Side-chain swaps in a minibinder for a Rap1a/Tai immunity protein

A phenylalanine sits at the end of a helix, just before a loop carrying a proline and several charged residues. With neighbouring helices, they form the site on our target, a Rap1a/Tai family immunity protein from Massilia.

Here is the target: MNNLAALVALMLPLLSHAAPVPQLAGDELVLKYFGDPLTREGMPKGRAFVDRETARAYMDGIIDLTEGRSWCDPRNAPTHEIHTDVVHAIATLSAERRKSNAAVLVEQALVVRYPCKITKGNR

And here is our starting minibinder, 93 residues long: SRVFSEEEIEELIDKLEEIAAAKDDDDDDDIEEAVEFIIDVLEELEEIMDEIDNPEMMGNYPPVRKLASSDDPEREDVKMAAIMLISMLEFLL

Backbone model:
């Protein structure tokens, strides 16, 4: 009797998960940042600016959520330097890995490039 | 030291845009030619990198070389390298 209720309770969180297909892939984020030649042809002069601003805002949302939690910026690096480090890290992943969710890849890049120091409480 | 004219830079960008726009059904010969072209451009840029003193342009050089110099570059790696190399060259205009 209690085992059936436990199984139903465990299934409820699974039903709340929507399709986990990434809305933005890592390679699409990088292409927006640097400019995609396929989208430049015939486009208005301001499209490259809008795409770069979109990529920057996307990364800023992840940065705001995760700084001090999974990665640290003790040097207070300029924002454009952080963005560049992230897009370079993502761009040099394998083509298959670059197709993963951009938000996940942004945080992973931040964790690698900007590790939190372990010197707290050491004196 | 070598100097690129604006016309040379624009011609390099035009060719890199063709590489970045290449269809997925292009032959492997096109990939090998694109890699050779990208490496040639990188080698010419390397001759002047010390004089440029542009951190944003210089920051793109290692990732572009890594993408183009992999043992078995995929078409998507070559396209990404071309896109990033275009971004570098635009700093010279």
């Amino acid at each position: 009797m209690n085992n059936l209720a436990a199984l139903v309770a465990l299934m409820l969180p699974l039903l709340s998960h929507a399709a986990p297909v990434p809305q933005l892939a890592g390679d699409e984020l990088v292409l927006k940042y640097f400019g995609d030649p396929l989208t430049r042809e015939g486009m208005p002069k301001g499209r490259a600016f809008v795409d770069r601003e979109t990529a920057r805002a996307y990364m800023d949302g992840i940065i705001d959520l995760t700084e001090g939690r999974s990665w640290c910026d003790p040097r207070n690096a300029p924002t454009h330097e952080i963005h560049t480090d992230v897009v370079h890290a993502i761009a040099t992943l394998s083509a298959e890995r670059r197709k993963s969710n951009a938000a996940v890849l942004v945080e992973q890049a931040l964790v690698v490039r900007y590790p939190c120091k372990i010197t707290k409480g050491n004196r | 030291s070598r100097v690129f004219s604006e016309e040379e830079i624009e011609e390099l960008i035009d060719k890199l845009e063709e590489i970045a726009a290449a269809k997925d059904d292009d032959d492997d010969d096109d990939i090998e030619e694109a890699v050779e072209f990208i490496i040639d451009v990188l080698e010419e840029l390397e001759e002047i990198m010390d004089e440029i003193d542009n951190p944003e342009m210089m920051g793109n050089y290692p990732p572009v070389r890594k993408l183009a110099s992999s043992d078995d570059p995929e078409r998507e790696d070559v396209k990404m390298a071309a896109i990033m190399l275009i971004s570098m060259l635009e700093f010279l205009l």

None of these binders has been made or assayed, so every structure and binding effect is a prediction.

Our first mutant carries two swaps in binder helix 4, E76->T and M84->W. E76 touches target A95 and makes a backbone hydrogen bond to R98, while M84 lies against target F34 and A91. The pair scores far below the start. No reliable pose emerges; tryptophan may be too bulky, but we cannot separate the swaps.

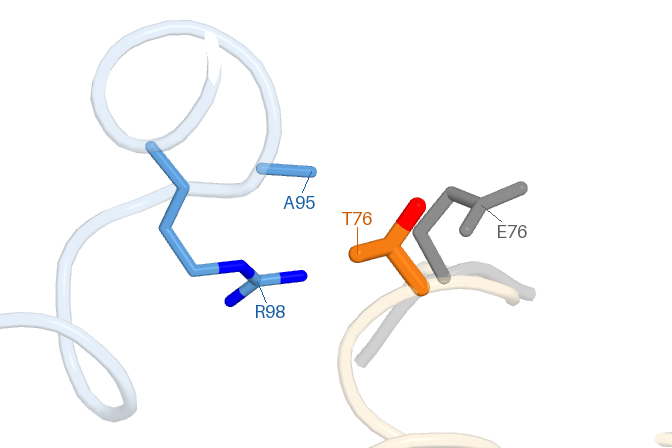
E76->T is placed on the earlier pose near target A95 and R98, with the old side chain gray, the new one orange and target residues blue. Only one of the repeated predictions is pictured each time, with dashes for its possible hydrogen bonds; the text goes by what most predictions agree on, which may be fewer bonds.

Next, M84->I alone replaces that methionine beside target F34 and A91. It scores above the start and becomes the best design so far. Isoleucine keeps only the F34 contact, so the gain may come from a stiffer side chain that fits more neatly.

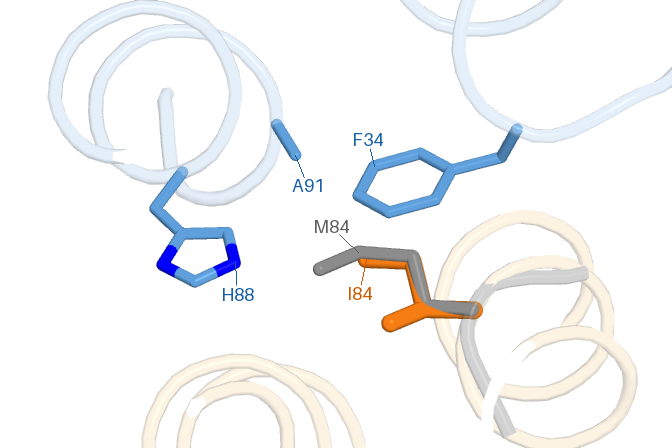
M84->I is shown with target F34, H88 and A91.

To this we add E33->A and I83->A. E33, in helix 2, has no lasting target contact; I83, in helix 4, touches target L31 and P37. The mutant is superior by the score, and both swaps stay. A83 still meets P37, while binder M80 gains contact with target D27 and L31, and binder N60 with target F34. Perhaps the smaller residue lets the helix settle closer, though neither swap is tested alone.

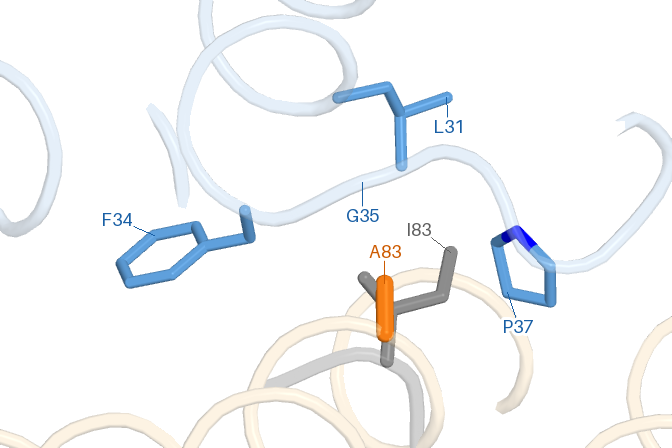
I83->A appears with target L31, F34, G35 and P37.

Now I84->V trims the isoleucine resting on target F34. This scores far below the best design so far. Valine still reaches F34, so the contacts alone don't explain it; one carbon fewer may leave the space poorly filled.

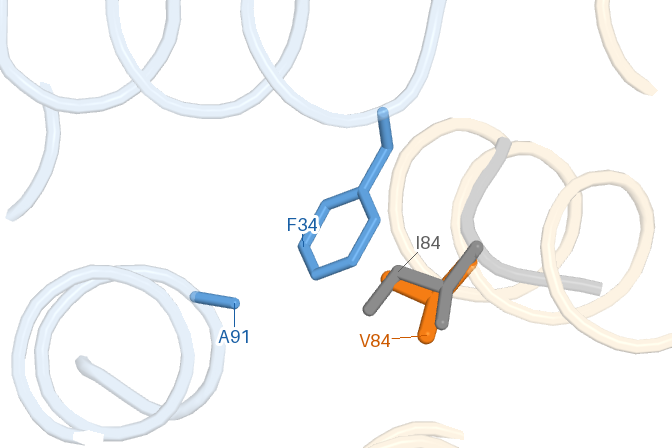
I84->V is drawn beside target F34 and A91.

In helix 1, E17->Y replaces a glutamate that forms a salt bridge with target R40 but also lies near the negative E41. The score is about level, and we keep glutamate. Tyrosine leans on target P37, and this packing, with less repulsion, may offset the lost bridge.

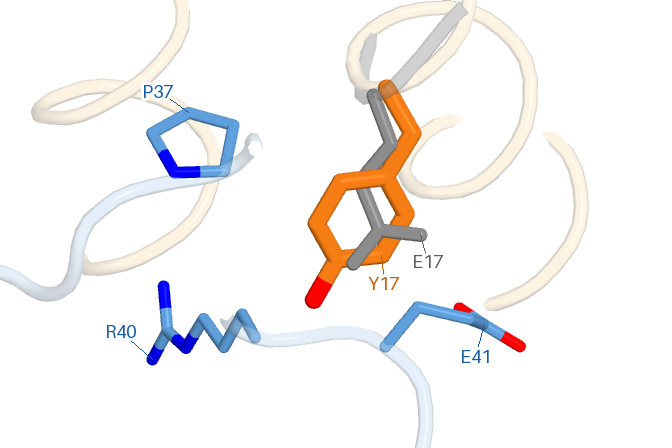
E17->Y is shown with target P37, R40 and E41.

Back in helix 4, I86->W enlarges a residue touching target P37 and R40. By the score, it is inferior. The ring adds target G35 and D36, but binder M80 loses target A91, suggesting that bulk here displaces the helix.

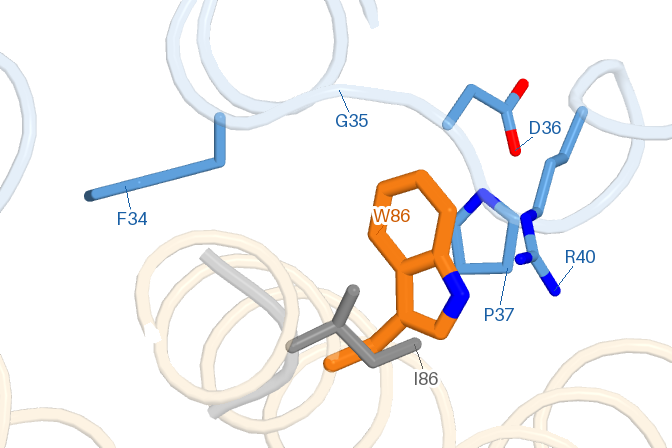
I86->W appears with target G35, D36, P37 and R40.

Its neighbour S87 sits against target F34, and the next mutant is S87->D. It scores far below the best design so far, with no dependable placement on the target. Burying a negative charge beside an aromatic ring is probably costly.

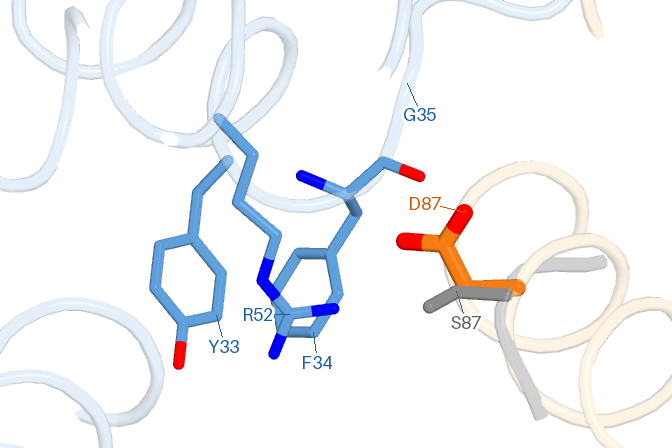
S87->D is placed on the earlier pose near target Y33, F34 and R52.

What about A83->L, where alanine touches target P37? Leucine is far inferior by the score, and its pose is uncertain. Since isoleucine was accommodated here earlier, leucine's shape may matter as well as its size.

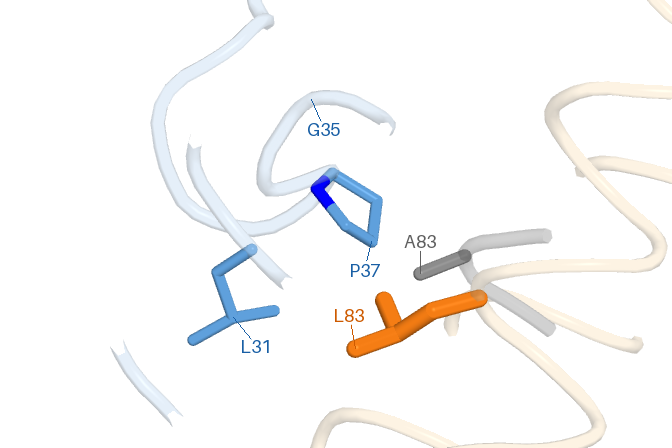
A83->L is drawn with target L31, G35 and P37.

We then combine E74->Y, at a binder loop residue that grazes target A95, with I84->M, at the contact with target F34. Together they score far below the best design so far and give no convincing complex. Restoring methionine undoes an earlier gain, although tyrosine may contribute too.

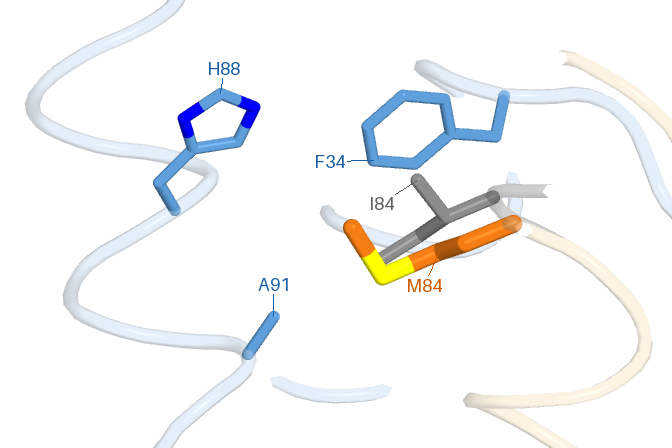
I84->M appears beside target F34, H88 and A91.

K79->R changes a helix 4 lysine that has no persistent contact with the target. The mutant scores above the best design so far and takes its place. Arginine lies along target L31, P37 and L38 and forms a salt bridge with D36. Elsewhere, binder E17 gains packing against target P37 and R40, while binder N60 and I86 lose target F34 and P37, respectively. Arginine's longer reach and broad, charged tip probably let it pack and pair at once.

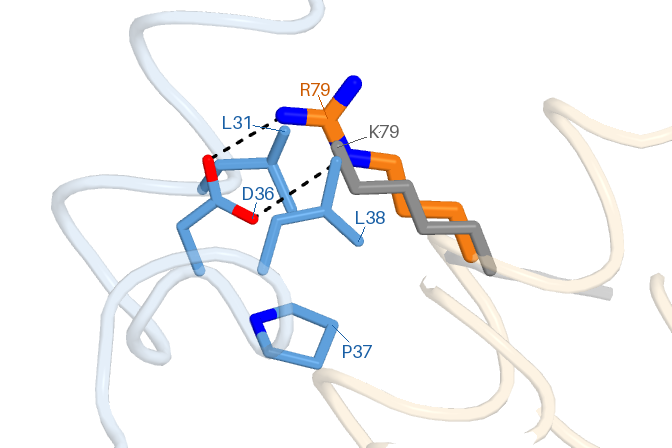
K79->R is shown with target L31, D36, P37 and L38.

The next mutant joins M58->K and M80->I. M58, in helix 3, has no regular target partner, whereas M80 spans target D27, V30, L31, A91 and R98. The score is essentially unchanged, and neither swap is kept. I80 retains just L31 and R98, and the contacts don't explain why that loss is tolerated.

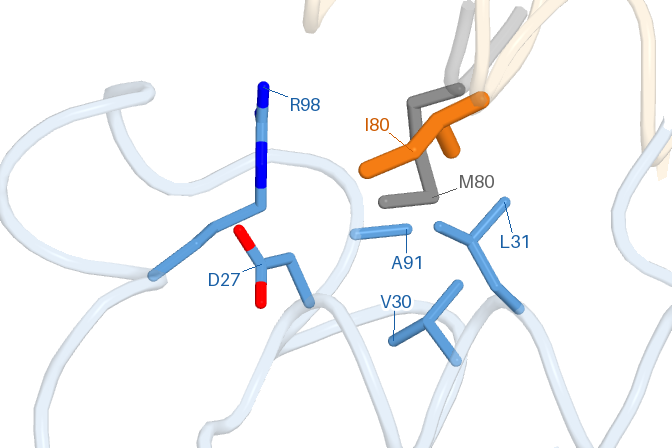
M80->I is drawn among target D27, V30, L31, A91 and R98.

D77->E lengthens the helix 4 aspartate that pairs with target R98. The result is far inferior by the score. That salt bridge survives, but binder E76 loses its backbone bond to R98 and now lies near the target's negative D27 while pairing with target K99. Binder E56 loses its bridge to target R52, and binder M80 leaves target A91. The extra carbon seems to shift the whole interface.

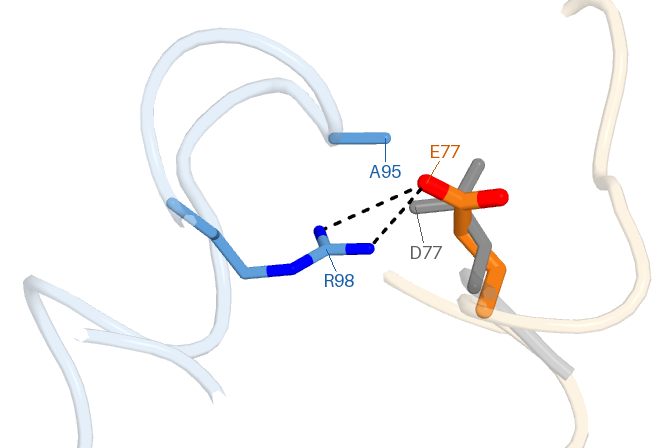
D77->E appears with target A95 and R98.

Now take P63->V with D77->F. The proline, in helix 3, rests on target H88, and the aspartate bridges to target R98. This mutant scores far below the best design so far and has no trustworthy pose. Phenylalanine cannot supply the charge pair, a plausible cause, though losing proline may also matter.

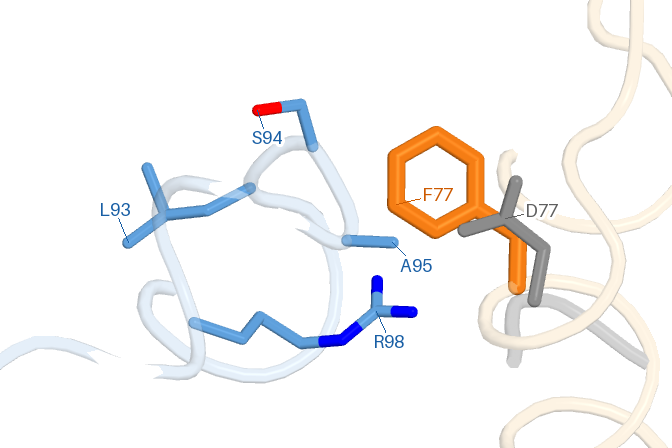
D77->F is placed on the earlier pose near target S94, A95 and R98.

We return to I86->W, now with binder R79 present and I86 touching only target R40. This time it is far inferior by the score. Tryptophan meets target G35, D36 and P37, while R79 loses target L31 and P37 and binder E56 loses target R52. The ring and the arginine probably compete for the same loop.

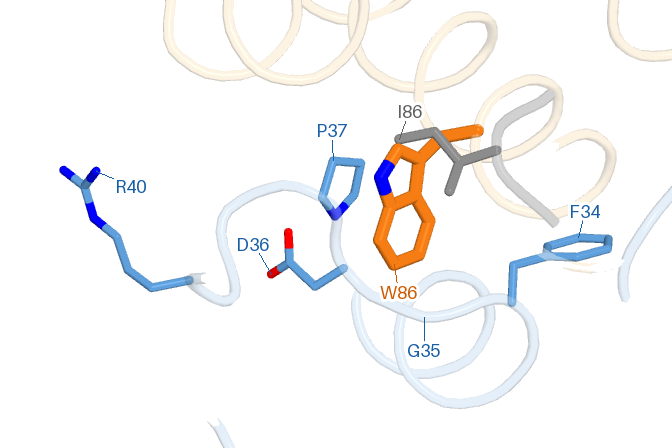
I86->W is drawn beside target G35, D36, P37 and R40.

I13->L alters a helix 1 residue that just brushes target R40, and comes with A83->L, opposite target P37. The two score far below the best design so far. Again no pose is reliable, echoing what leucine at 83 does alone.

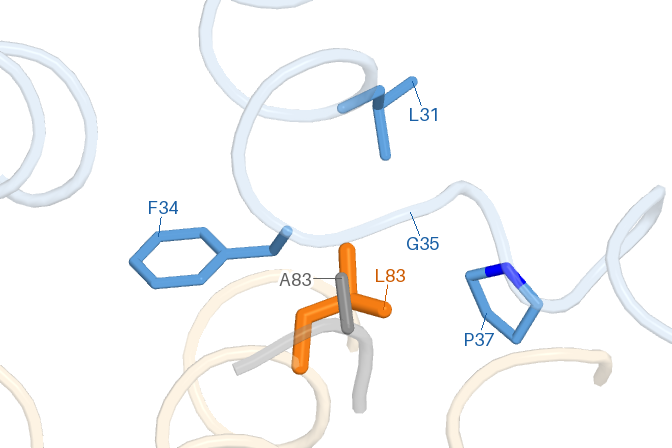
A83->L is shown with target L31, F34, G35 and P37.

E90->L replaces the helix 4 glutamate that forms a salt bridge with target R40. It scores below the best design so far. Leucine only skims the arginine, which presumably cannot repay the lost attraction.

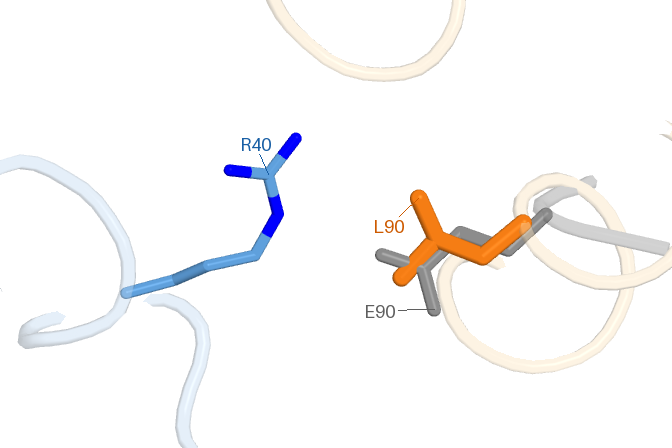
E90->L appears beside target R40.

With E17->I we revisit the other glutamate paired with target R40, which also touches target P37 and lies near E41. The scores are about even, so glutamate stays. Isoleucine lies against R40; as with tyrosine, losing an attraction and a repulsion together may roughly cancel.

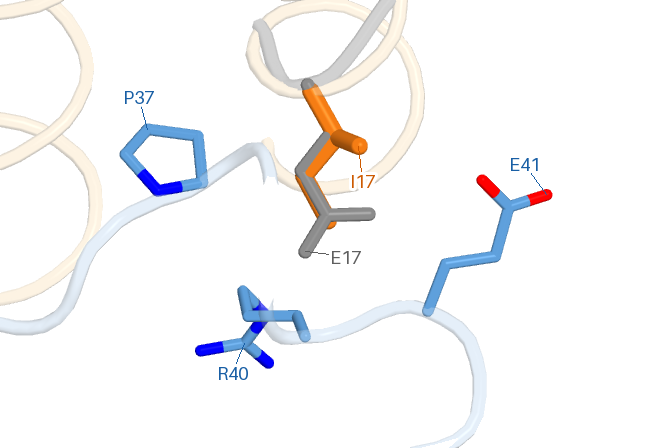
E17->I is drawn with target P37, R40 and E41.

Next come A20->V and E76->W. A20, in helix 1, touches target P37, and E76 holds target A95 and, by a backbone bond, R98. By the score the mutant is far inferior, and its placement is unresolved. Either larger side chain could crowd the interface.

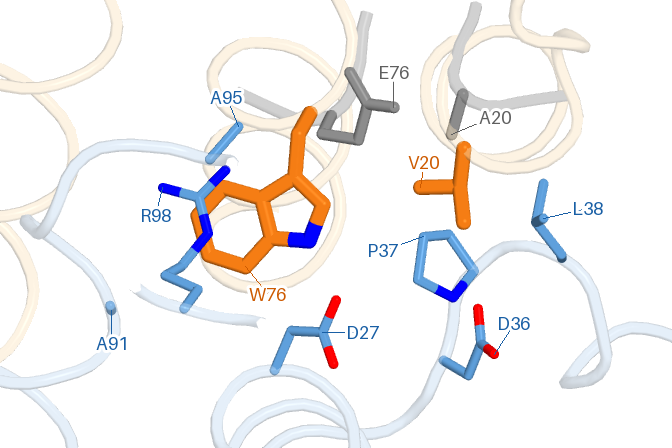
E76->W and A20->V are placed on the earlier pose near target D27, P37, A95 and R98.

In helix 3, N60->I replaces an asparagine hydrogen-bonded to target H88. It scores far below the best design so far. Isoleucine touches H88 but cannot make that bond. Binder E17, E56 and R79 lose target P37, R52 and L31, respectively, while binder P63 gains target T92 and binder E76 approaches target D27 and K99. The hydrogen bond likely helps set the binder's orientation.

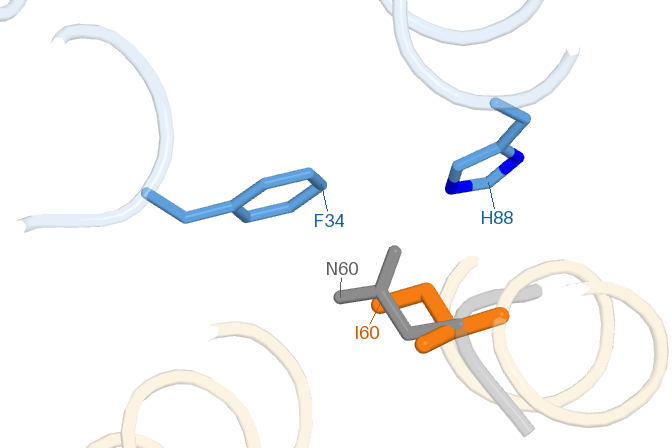
N60->I is shown with target F34 and H88.

The best design overall carries E33->A, K79->R, I83->A and M84->I, and scores far above the start, with a confidently predicted interface. Its sequence is: SRVFSEEEIEELIDKLEEIAAAKDDDDDDDIEAAVEFIIDVLEELEEIMDEIDNPEMMGNYPPVRKLASSDDPEREDVRMAAAILISMLEFLL

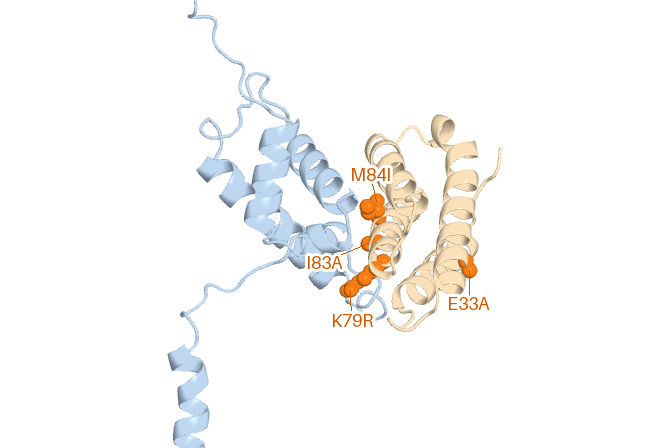
The whole final complex has the target in pale blue, the binder in pale orange and side chains that differ from the start as orange spheres.

So what does this target want? The predictions favor an interface carried by binder helix 4: isoleucine at 84 and a small, neutral serine at 87 against target F34, alanine at 83 against target P37, and arginine at 79 reaching target D36. Around these they favor a hydrophobic residue at 80, aspartate at 77 for target R98, glutamate at 90 for target R40 and, from helix 3, asparagine at 60 for target H88. Binder position 17 is forgiving, while the case for keeping A20, P63 and E76 rests only on paired swaps.

For predicted binding, avoid leucine at 83, tryptophan at 86, a negative charge at 87 and hydrophobic replacements at 60 or 90. And watch length as closely as chemistry: one carbon fewer at 84, or one more at 77, keeps the local contact yet scores far lower.